# An antibody at the surface of ribosome hibernation promoting factor

The starting design is an antibody Fv whose heavy and light chains both rest against the target, bacterial ribosome hibernation promoting factor. Every structure and binding effect described here is a computational prediction, not a measurement.

The target: MKLHITARHFTAPEPLKAFARQEVARLEKYYDGIIEGEVILSWEKQTQVAEVLLKVYGQRLAATEKSENIRKSITLAVDKLERQVKKYKERLHKRGNGKAEREFDARRVAAM

The starting design: VH: QITLKESGPTLVKPTQTLTLTCTVSGFSLKDFMIHWIRQPPGKALEWLGVIWYDDSTDYNAAFMSRLTITKDNSKNQVVLTMNNMDPVDTATYYCARIDIFYNAFDYWGQGTLVTVSS VL: DIQMTQSPSSLSASVGDRVTITCKASQDRNLNLAWYQQKPGKAPKLLIYDASYKDTGVPDRFSGSGYGTDFTFTISSLQPEDIATYFCQQKRNGQYTFGQGTKLEIK

Structure prediction before any mutation:
Amino acid sequence: MKLHITARHFTAPEPLKAFARQEVARLEKYYDGIIEGEVILSWEKQTQVAEVLLKVYGQRLAATEKSENIRKSITLAVDKLERQVKKYKERLHKRGNGKAEREFDARRVAAM
Amino acid sequence: QITLKESGPTLVKPTQTLTLTCTVSGFSLKDFMIHWIRQPPGKALEWLGVIWYDDSTDYNAAFMSRLTITKDNSKNQVVLTMNNMDPVDTATYYCARIDIFYNAFDYWGQGTLVTVSS
Amino acid sequence: DIQMTQSPSSLSASVGDRVTITCKASQDRNLNLAWYQQKPGKAPKLLIYDASYKDTGVPDRFSGSGYGTDFTFTISSLQPEDIATYFCQQKRNGQYTFGQGTKLEIK
């Protein structure tokens, strides 16, 4: 997926960007239709905040977590999104059989 | 490439005000915060405070009545001011940058020893 | 308000010995614990962050572990160049506290 990382009020070092990419990439094993993602990192006094947004067909999935550790905040946000991605995939499966679902997804991607 | 350097007087008399300057290079003070940390001879490091990228400050409660941290982004300078110095304030004073990934101080100035005596 | 309790305050060991230093932190599950090496006249050097991760270029003989409030720093085989003072550091509620230090000497 296409992934953008934004740091607000600091310059994110490359190891942090690499960690964020690795964590978000874990979601692709649950659903391969993730179009793009955005990771927004901020340091707000006593908390380090990670907001992760995913674009899937027809909606956006989002999670925000904060803690005193930016890596923990990223992991927790991605864990939250894992549950959302699994639920999203289940809804697609329940609305139709797997063939119709795959054809629907392919048709929408091509129209973009 | 990233550097921090402390400068200022090395001898201060009791009751006087200490002013130290941290000059930085290799990064912007608009994007990073600078901490002041001191170490009395033979003793533990003591965190004094931080100035944030937006000029807000947080201080160690033990020092907040005497401590002011300011900065000038255009000059790449952070200034520590400490009022009413006492011989127990004799220490090496460091400015340091923290890395969010480590939550630890990975870039330090060389330190400047400030002696407080009559 | 809470000091890091570091022990021992000094330690003497032989080259090749396993050295262990401990810190007691002020809060449970403190992921923001770091270990530093400081040689005389120098600023501290970061060795370990988040209790157990080594900084880039730190030799394999250095390690950290811990959970809850009890944290351990270990040198698996002491080398002559490891003579220094070692400090732990905690970050809590946007505040930073340092251990009293352990002065390490070679017998």

Numbering runs sequentially along each chain. Antibody residues are marked heavy or light, and unmarked residues belong to the target.

Heavy Met33, Trp52, Ile98 and Ile100 gather around the target's Trp43, while heavy Phe101 lies against Pro15, Leu16 and Arg71. Heavy Ser56 and Asp58 make polar contacts with Lys45, and the light chain meets Glu68, Asn69 and Arg71. Each trial makes one or two swaps in the best design so far, called the parent sequence.

## Around Arg71 and Trp43

True or false: relative to the parent sequence, light p.Tyr49Val would favor binding? False; it is predicted to disfavor binding. This framework tyrosine rests against Arg71, and the variant has no reliable pose. A short valine probably cannot replace the broad face that a ring offers arginine.

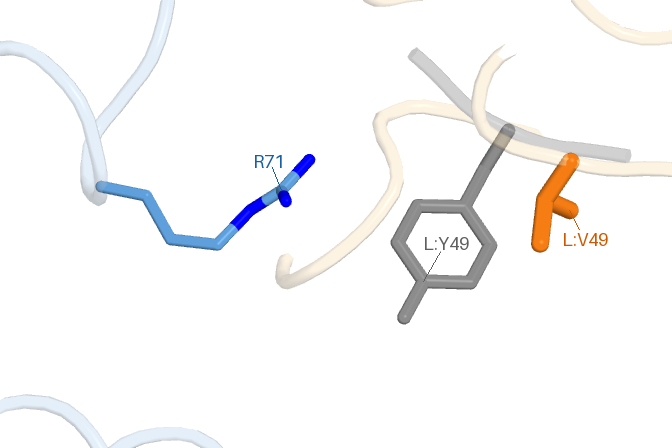
Light p.Tyr49Val beside Arg71, with the old side chain gray, the new one orange and target residues blue. The close-ups each come from a single predicted structure, whose polar contacts are dashed; the text follows the consensus of the predictions, so the two can differ.

Would you expect heavy p.Ile98Tyr to loosen the antibody's hold? Yes, the predicted hold loosens. This CDR-H3 isoleucine sits against Trp43. The new contacts are uncertain, but tyrosine may be too bulky for a spot shared with several other side chains.

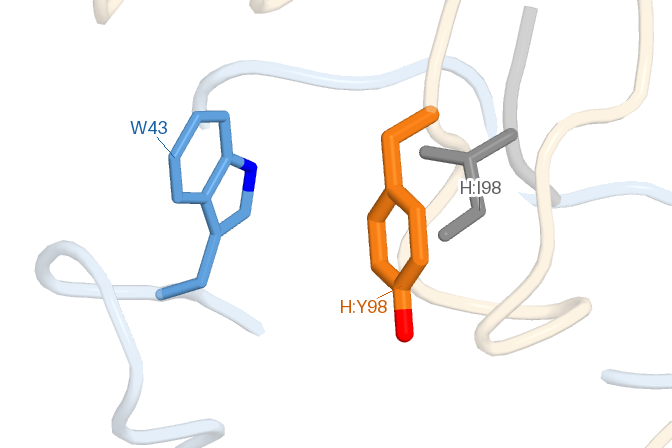
Heavy p.Ile98Tyr beside Trp43.

Does heavy p.Tyr53Val disrupt association with the target? Yes, computed association suffers. The CDR-H2 tyrosine touches His9 and hydrogen-bonds to the Trp43 backbone. Valine cannot be placed with confidence, though it plausibly lacks the reach for either job.

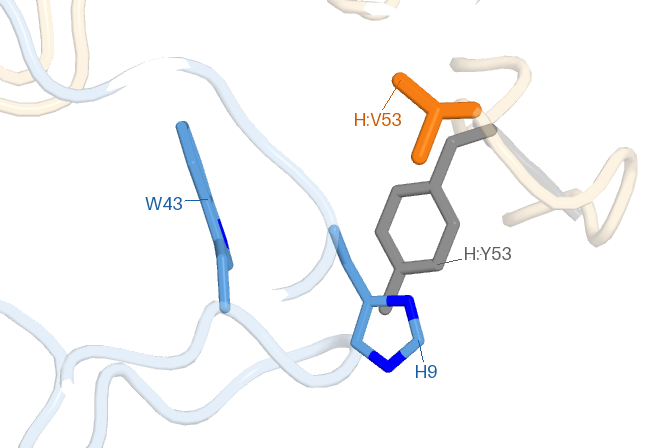
Heavy p.Tyr53Val with His9 and Trp43.

## The heavy loops, from Lys45 to Pro15

Is it true that heavy p.Ser56Asp + heavy p.Phe101Tyr would favor binding? No, the pair is predicted to disfavor it. In the parent sequence, heavy Ser56 hydrogen-bonds to Lys45 and heavy Phe101 covers Pro15, Leu16 and Arg71. An added hydroxyl might sit poorly on that largely nonpolar patch, but with two swaps and no dependable pose, neither can be blamed.

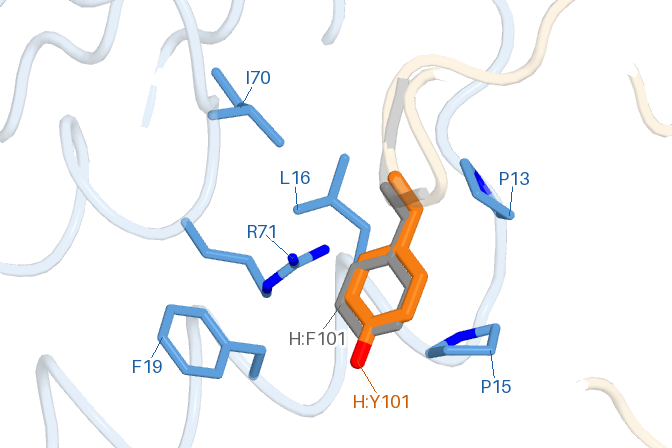
Heavy p.Phe101Tyr near Pro15, Leu16 and Arg71.

Should heavy p.Ser56Arg loosen the hold? Yes, the modelled hold weakens. Arginine puts a positive charge where serine bonded to the positive Lys45. Repulsion is a reasonable inference, although the resulting arrangement is unclear.

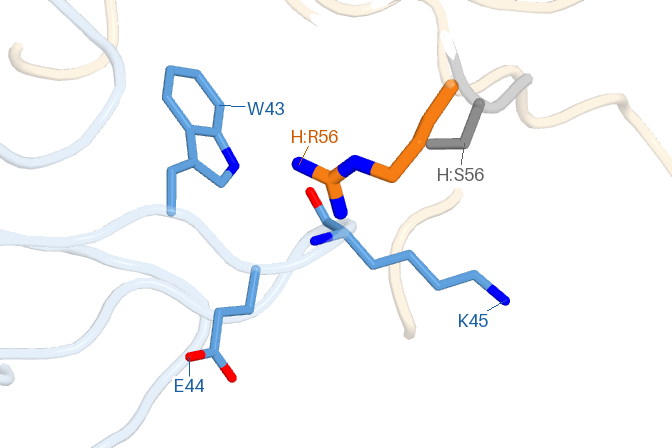
Heavy p.Ser56Arg with Trp43, Glu44 and Lys45.

Does heavy p.Tyr53Thr disrupt association? Yes, it is predicted to. No trustworthy pose emerges. Threonine keeps a hydroxyl but is as short as valine, so it probably cannot match tyrosine's reach to His9 and the Trp43 backbone.

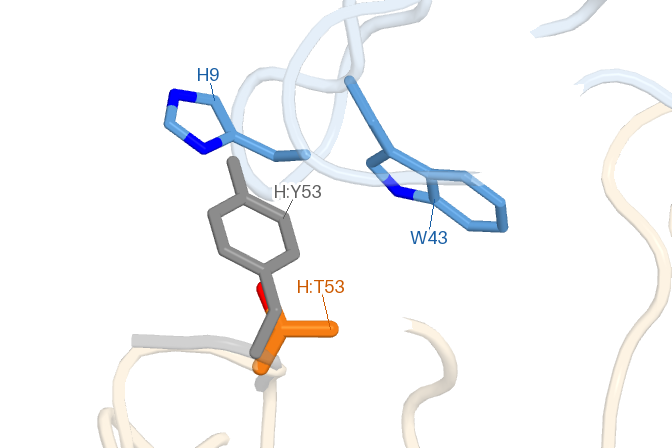
Heavy p.Tyr53Thr with His9 and Trp43.

## CDR-L3 and CDR-H3

True or false: light p.Gly94Thr would favor binding? True, by prediction, and the swap joins the parent sequence. Glycine offers a backbone hydrogen bond to Glu68, whereas threonine settles against Lys45 and Gln46.

Nearby, heavy Asp54 takes over the Lys45 salt bridge from heavy Asp58. Two hydrogen bonds disappear, from heavy Tyr53 to Trp43 and from light Asn93 to Gln46. The added side-chain packing may outweigh those losses.

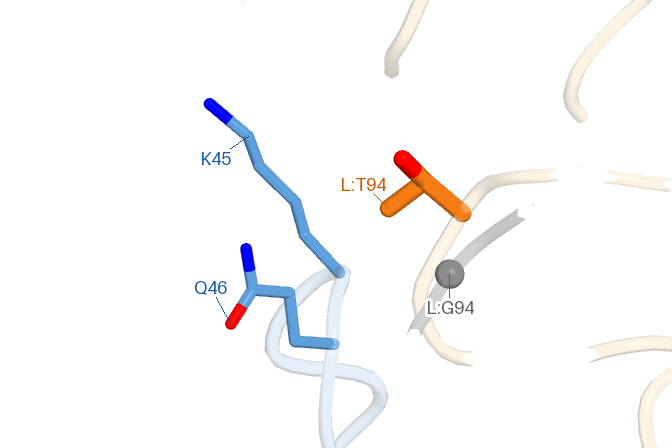
Light p.Gly94Thr with Lys45 and Gln46.

Would you expect heavy p.Ile100Pro + light p.Lys91Arg to loosen the hold? Yes, the predicted hold loosens sharply. Heavy Ile100 touches Phe10, Trp43, Gln48 and Ile70, and light Lys91 now forms a salt bridge with Glu68. Both sets of contacts are at risk, but the variant's placement is too uncertain to show what gives way.

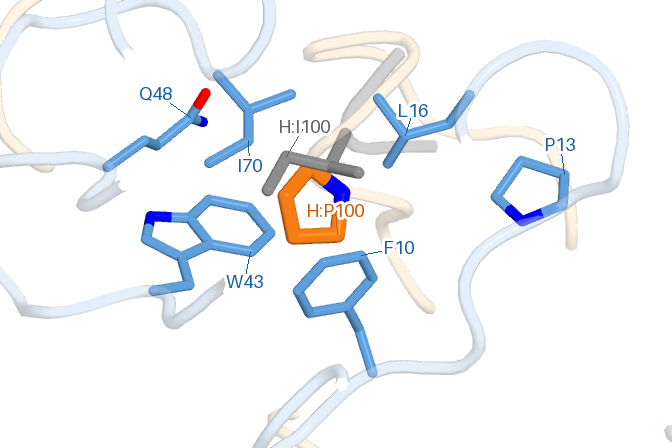
Heavy p.Ile100Pro among Phe10, Trp43, Gln48 and Ile70.

## CDR-H1 and CDR-H2

Does heavy p.Tyr53Gln disrupt association? Yes, computed association suffers badly. Tyrosine still leans on His9 in this parent sequence, while glutamine yields no convincing pose. With valine and threonine also falling short, the aromatic ring looks like the useful feature.

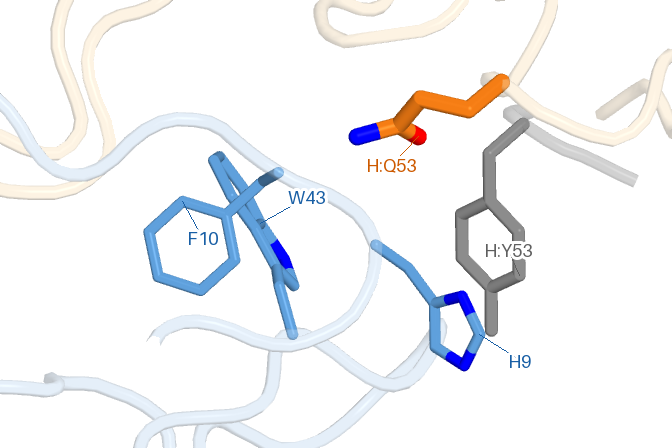
Heavy p.Tyr53Gln with His9, Phe10 and Trp43.

Is it true that heavy p.Met33Gln would favor binding? No, predicted binding weakens. Glutamine still touches Trp43, but the antibody shifts, gaining contacts with Trp43, Phe10 and Arg71 while heavy Asp31 and Phe32 leave Thr11. A polar amide may suit the tryptophan less well than methionine does.

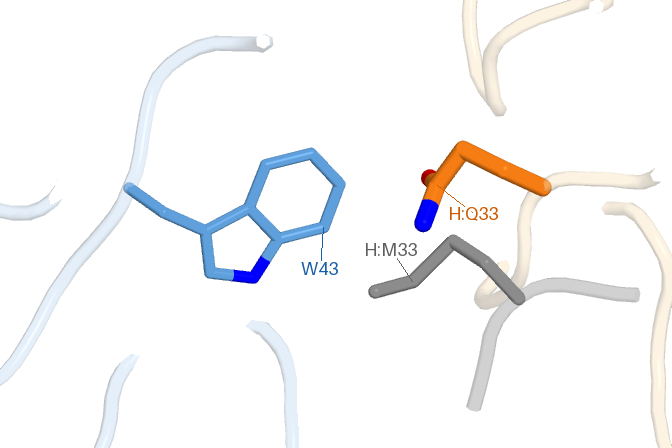
Heavy p.Met33Gln beside Trp43.

Would heavy p.Phe32Ser + heavy p.Ser56Asp loosen the hold? No, the predicted hold tightens, and both swaps carry forward. Heavy Ser32 only grazes His9, and heavy positions 31 and 32 give up Thr11. Heavy Asp56 turns a hydrogen bond with Lys45 into a salt bridge. That charge pairing is an appealing explanation, but neither swap is tested alone, and the same aspartate belonged to an earlier losing pair.

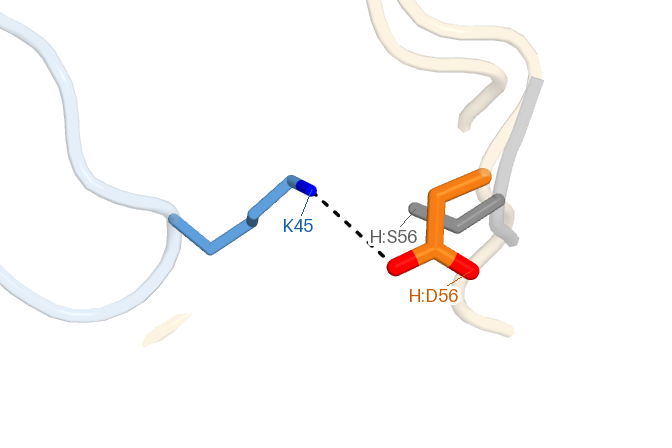
Heavy p.Ser56Asp beside Lys45.

## Aromatic contacts across both chains

Does heavy p.Trp52Lys + light p.Tyr49Asp disrupt association? Yes, severely, in the prediction. The pair removes one ring from Trp43 and Lys45 and another from Arg71, leaving no reliable pose. Aspartate could in principle pair with Arg71, but lost packing and a positive charge near Lys45 may cost more.

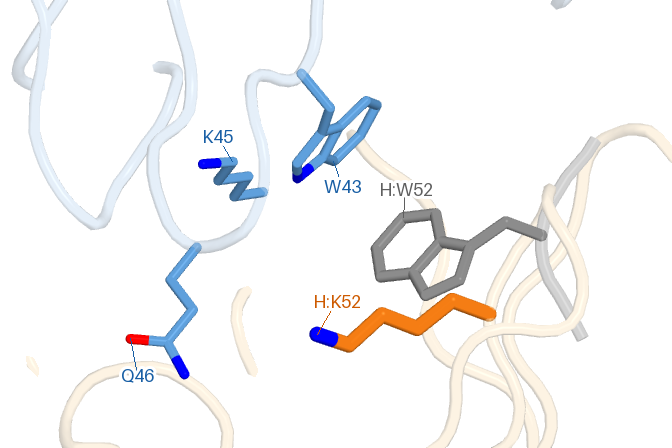
Heavy p.Trp52Lys with Trp43, Lys45 and Gln46.

True or false: heavy p.Phe101Thr + light p.Arg29Asn would favor binding? False; predicted binding is far weaker. Phenylalanine covers Pro15, Leu16 and Arg71 and bonds to Arg71 through its backbone, whereas threonine merely brushes the area. Light position 29 loses only a glancing contact with Glu68, and light Lys91 gains a hydrogen bond there. The missing ring is the likelier cause, though it is not isolated.

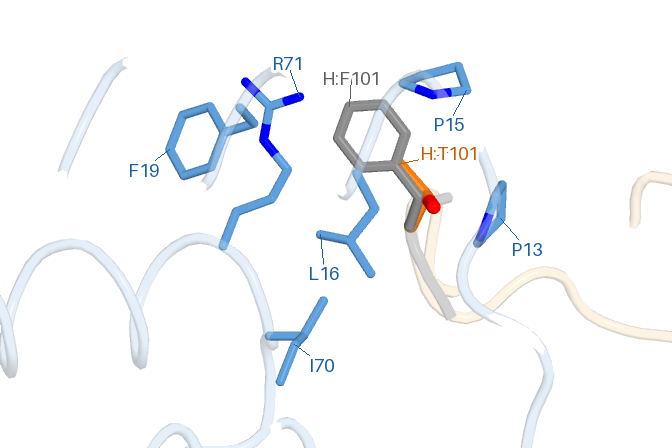
Heavy p.Phe101Thr near Pro15, Leu16, Ile70 and Arg71.

## Between Phe10, Trp43 and Glu68

Would you expect heavy p.Ile100Pro + light p.Asn93Gly to loosen the hold? No, the modelled hold is about the same, and the parent sequence stays. Proline keeps Phe10 and Trp43 but trades Gln48 and Ile70 for Pro13. Light Gly93 retains the backbone hydrogen bond to Glu68 without touching Gln46, and heavy Trp52 comes off Trp43.

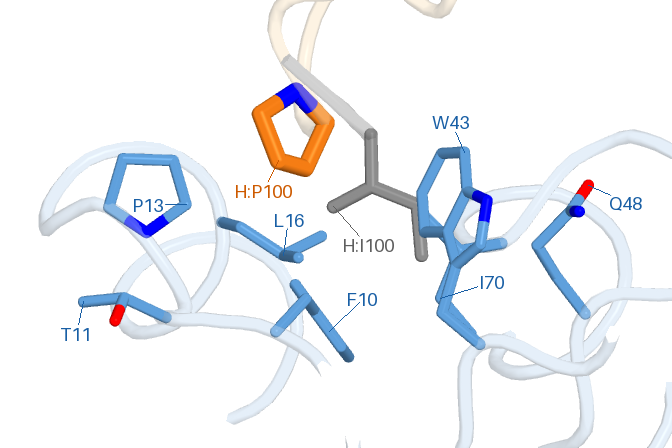
Heavy p.Ile100Pro with Phe10, Thr11, Pro13 and Trp43.

Does heavy p.Ile100Pro alone disrupt association? Yes, the predicted disruption is large. Proline again gains Pro13 and loses Gln48 and Ile70, and its rigid ring may also constrain the loop. Comparison with the previous trial implies that light p.Asn93Gly compensates when proline is present. The contacts do not explain how.

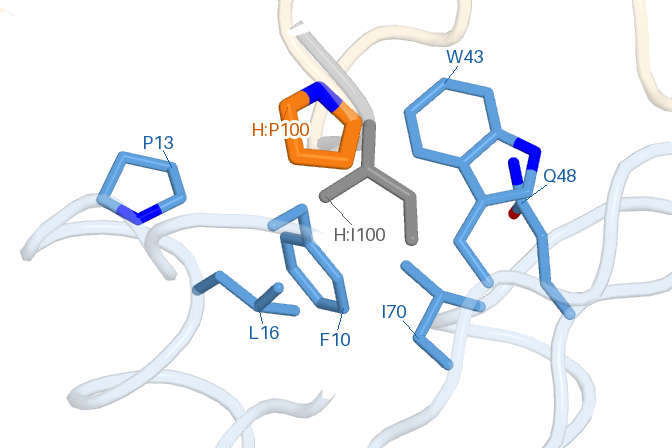
Heavy p.Ile100Pro with Pro13, Trp43, Gln48 and Ile70.

Is it true that light p.Lys91Arg would favor binding? No, it is expected to disfavor it. Lysine's salt bridge with Glu68 gives way to hydrogen bonds with the backbones of Lys45 and Glu68, and light Asn93 loses its own bond to Glu68. The charge is conserved, but the larger group seems to put it in a less useful place.

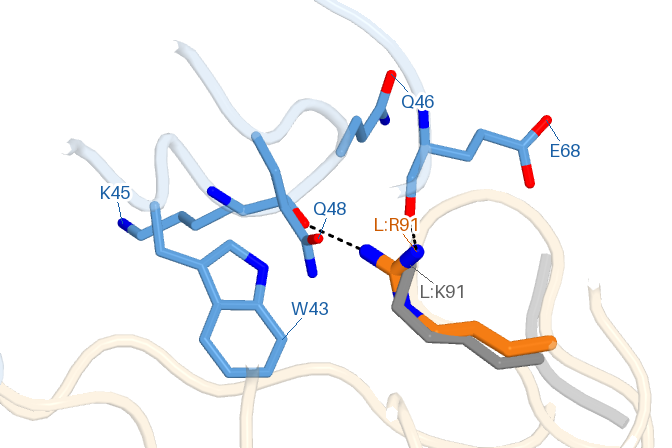
Light p.Lys91Arg near Lys45 and Glu68.

Would heavy p.Ile98Val loosen the hold? No, the predicted hold tightens, and the swap is kept. Both side chains rest on Trp43, so the contacts alone do not explain the gain. Together with the loss for tyrosine, it suggests a tight space that prefers a small nonpolar residue.

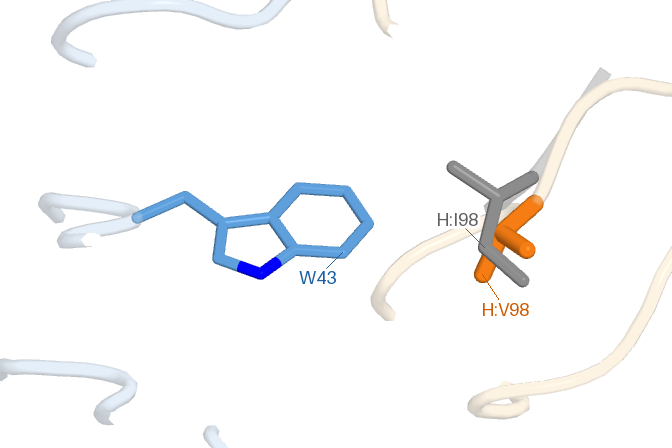
Heavy p.Ile98Val beside Trp43.

## The whole interface

The best design carries heavy p.Phe32Ser + heavy p.Ser56Asp + heavy p.Ile98Val + light p.Gly94Thr. It is predicted to bind far better than the starting design, with moderate confidence in the modelled interface.

Its sequence: VH: QITLKESGPTLVKPTQTLTLTCTVSGFSLKDSMIHWIRQPPGKALEWLGVIWYDDDTDYNAAFMSRLTITKDNSKNQVVLTMNNMDPVDTATYYCARVDIFYNAFDYWGQGTLVTVSS VL: DIQMTQSPSSLSASVGDRVTITCKASQDRNLNLAWYQQKPGKAPKLLIYDASYKDTGVPDRFSGSGYGTDFTFTISSLQPEDIATYFCQQKRNTQYTFGQGTKLEIK

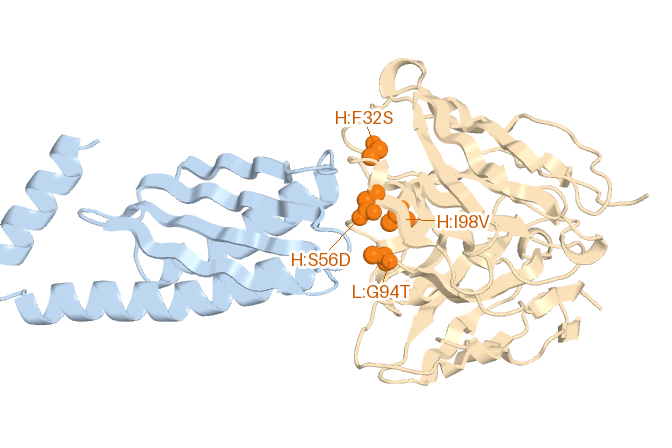
The final complex, with the target pale blue, the antibody pale orange and side chains that differ from the start as orange spheres.

The predictions favor a closely fitted nonpolar cradle for Trp43, built from heavy Met33, Trp52, Val98 and Ile100. They also favor aromatic rings at heavy 53 against His9, at light 49 against Arg71 and, on the evidence of paired swaps, at heavy 101, where phenylalanine covers Pro15 and Leu16.

Around that core, the favored design meets each charge with its opposite: heavy Asp54 and Asp56 for Lys45, light Asp50 for Arg71, and light Lys91 for Glu68. Threonine at light 94 adds packing against Lys45 and Gln46.

The predictions argue against replacing those rings with smaller side chains, adding bulk at heavy 98, putting an amide at heavy 33 or bringing positive charge toward Lys45. They also discourage proline on its own at heavy 100, and even the conservative move to arginine at light 91.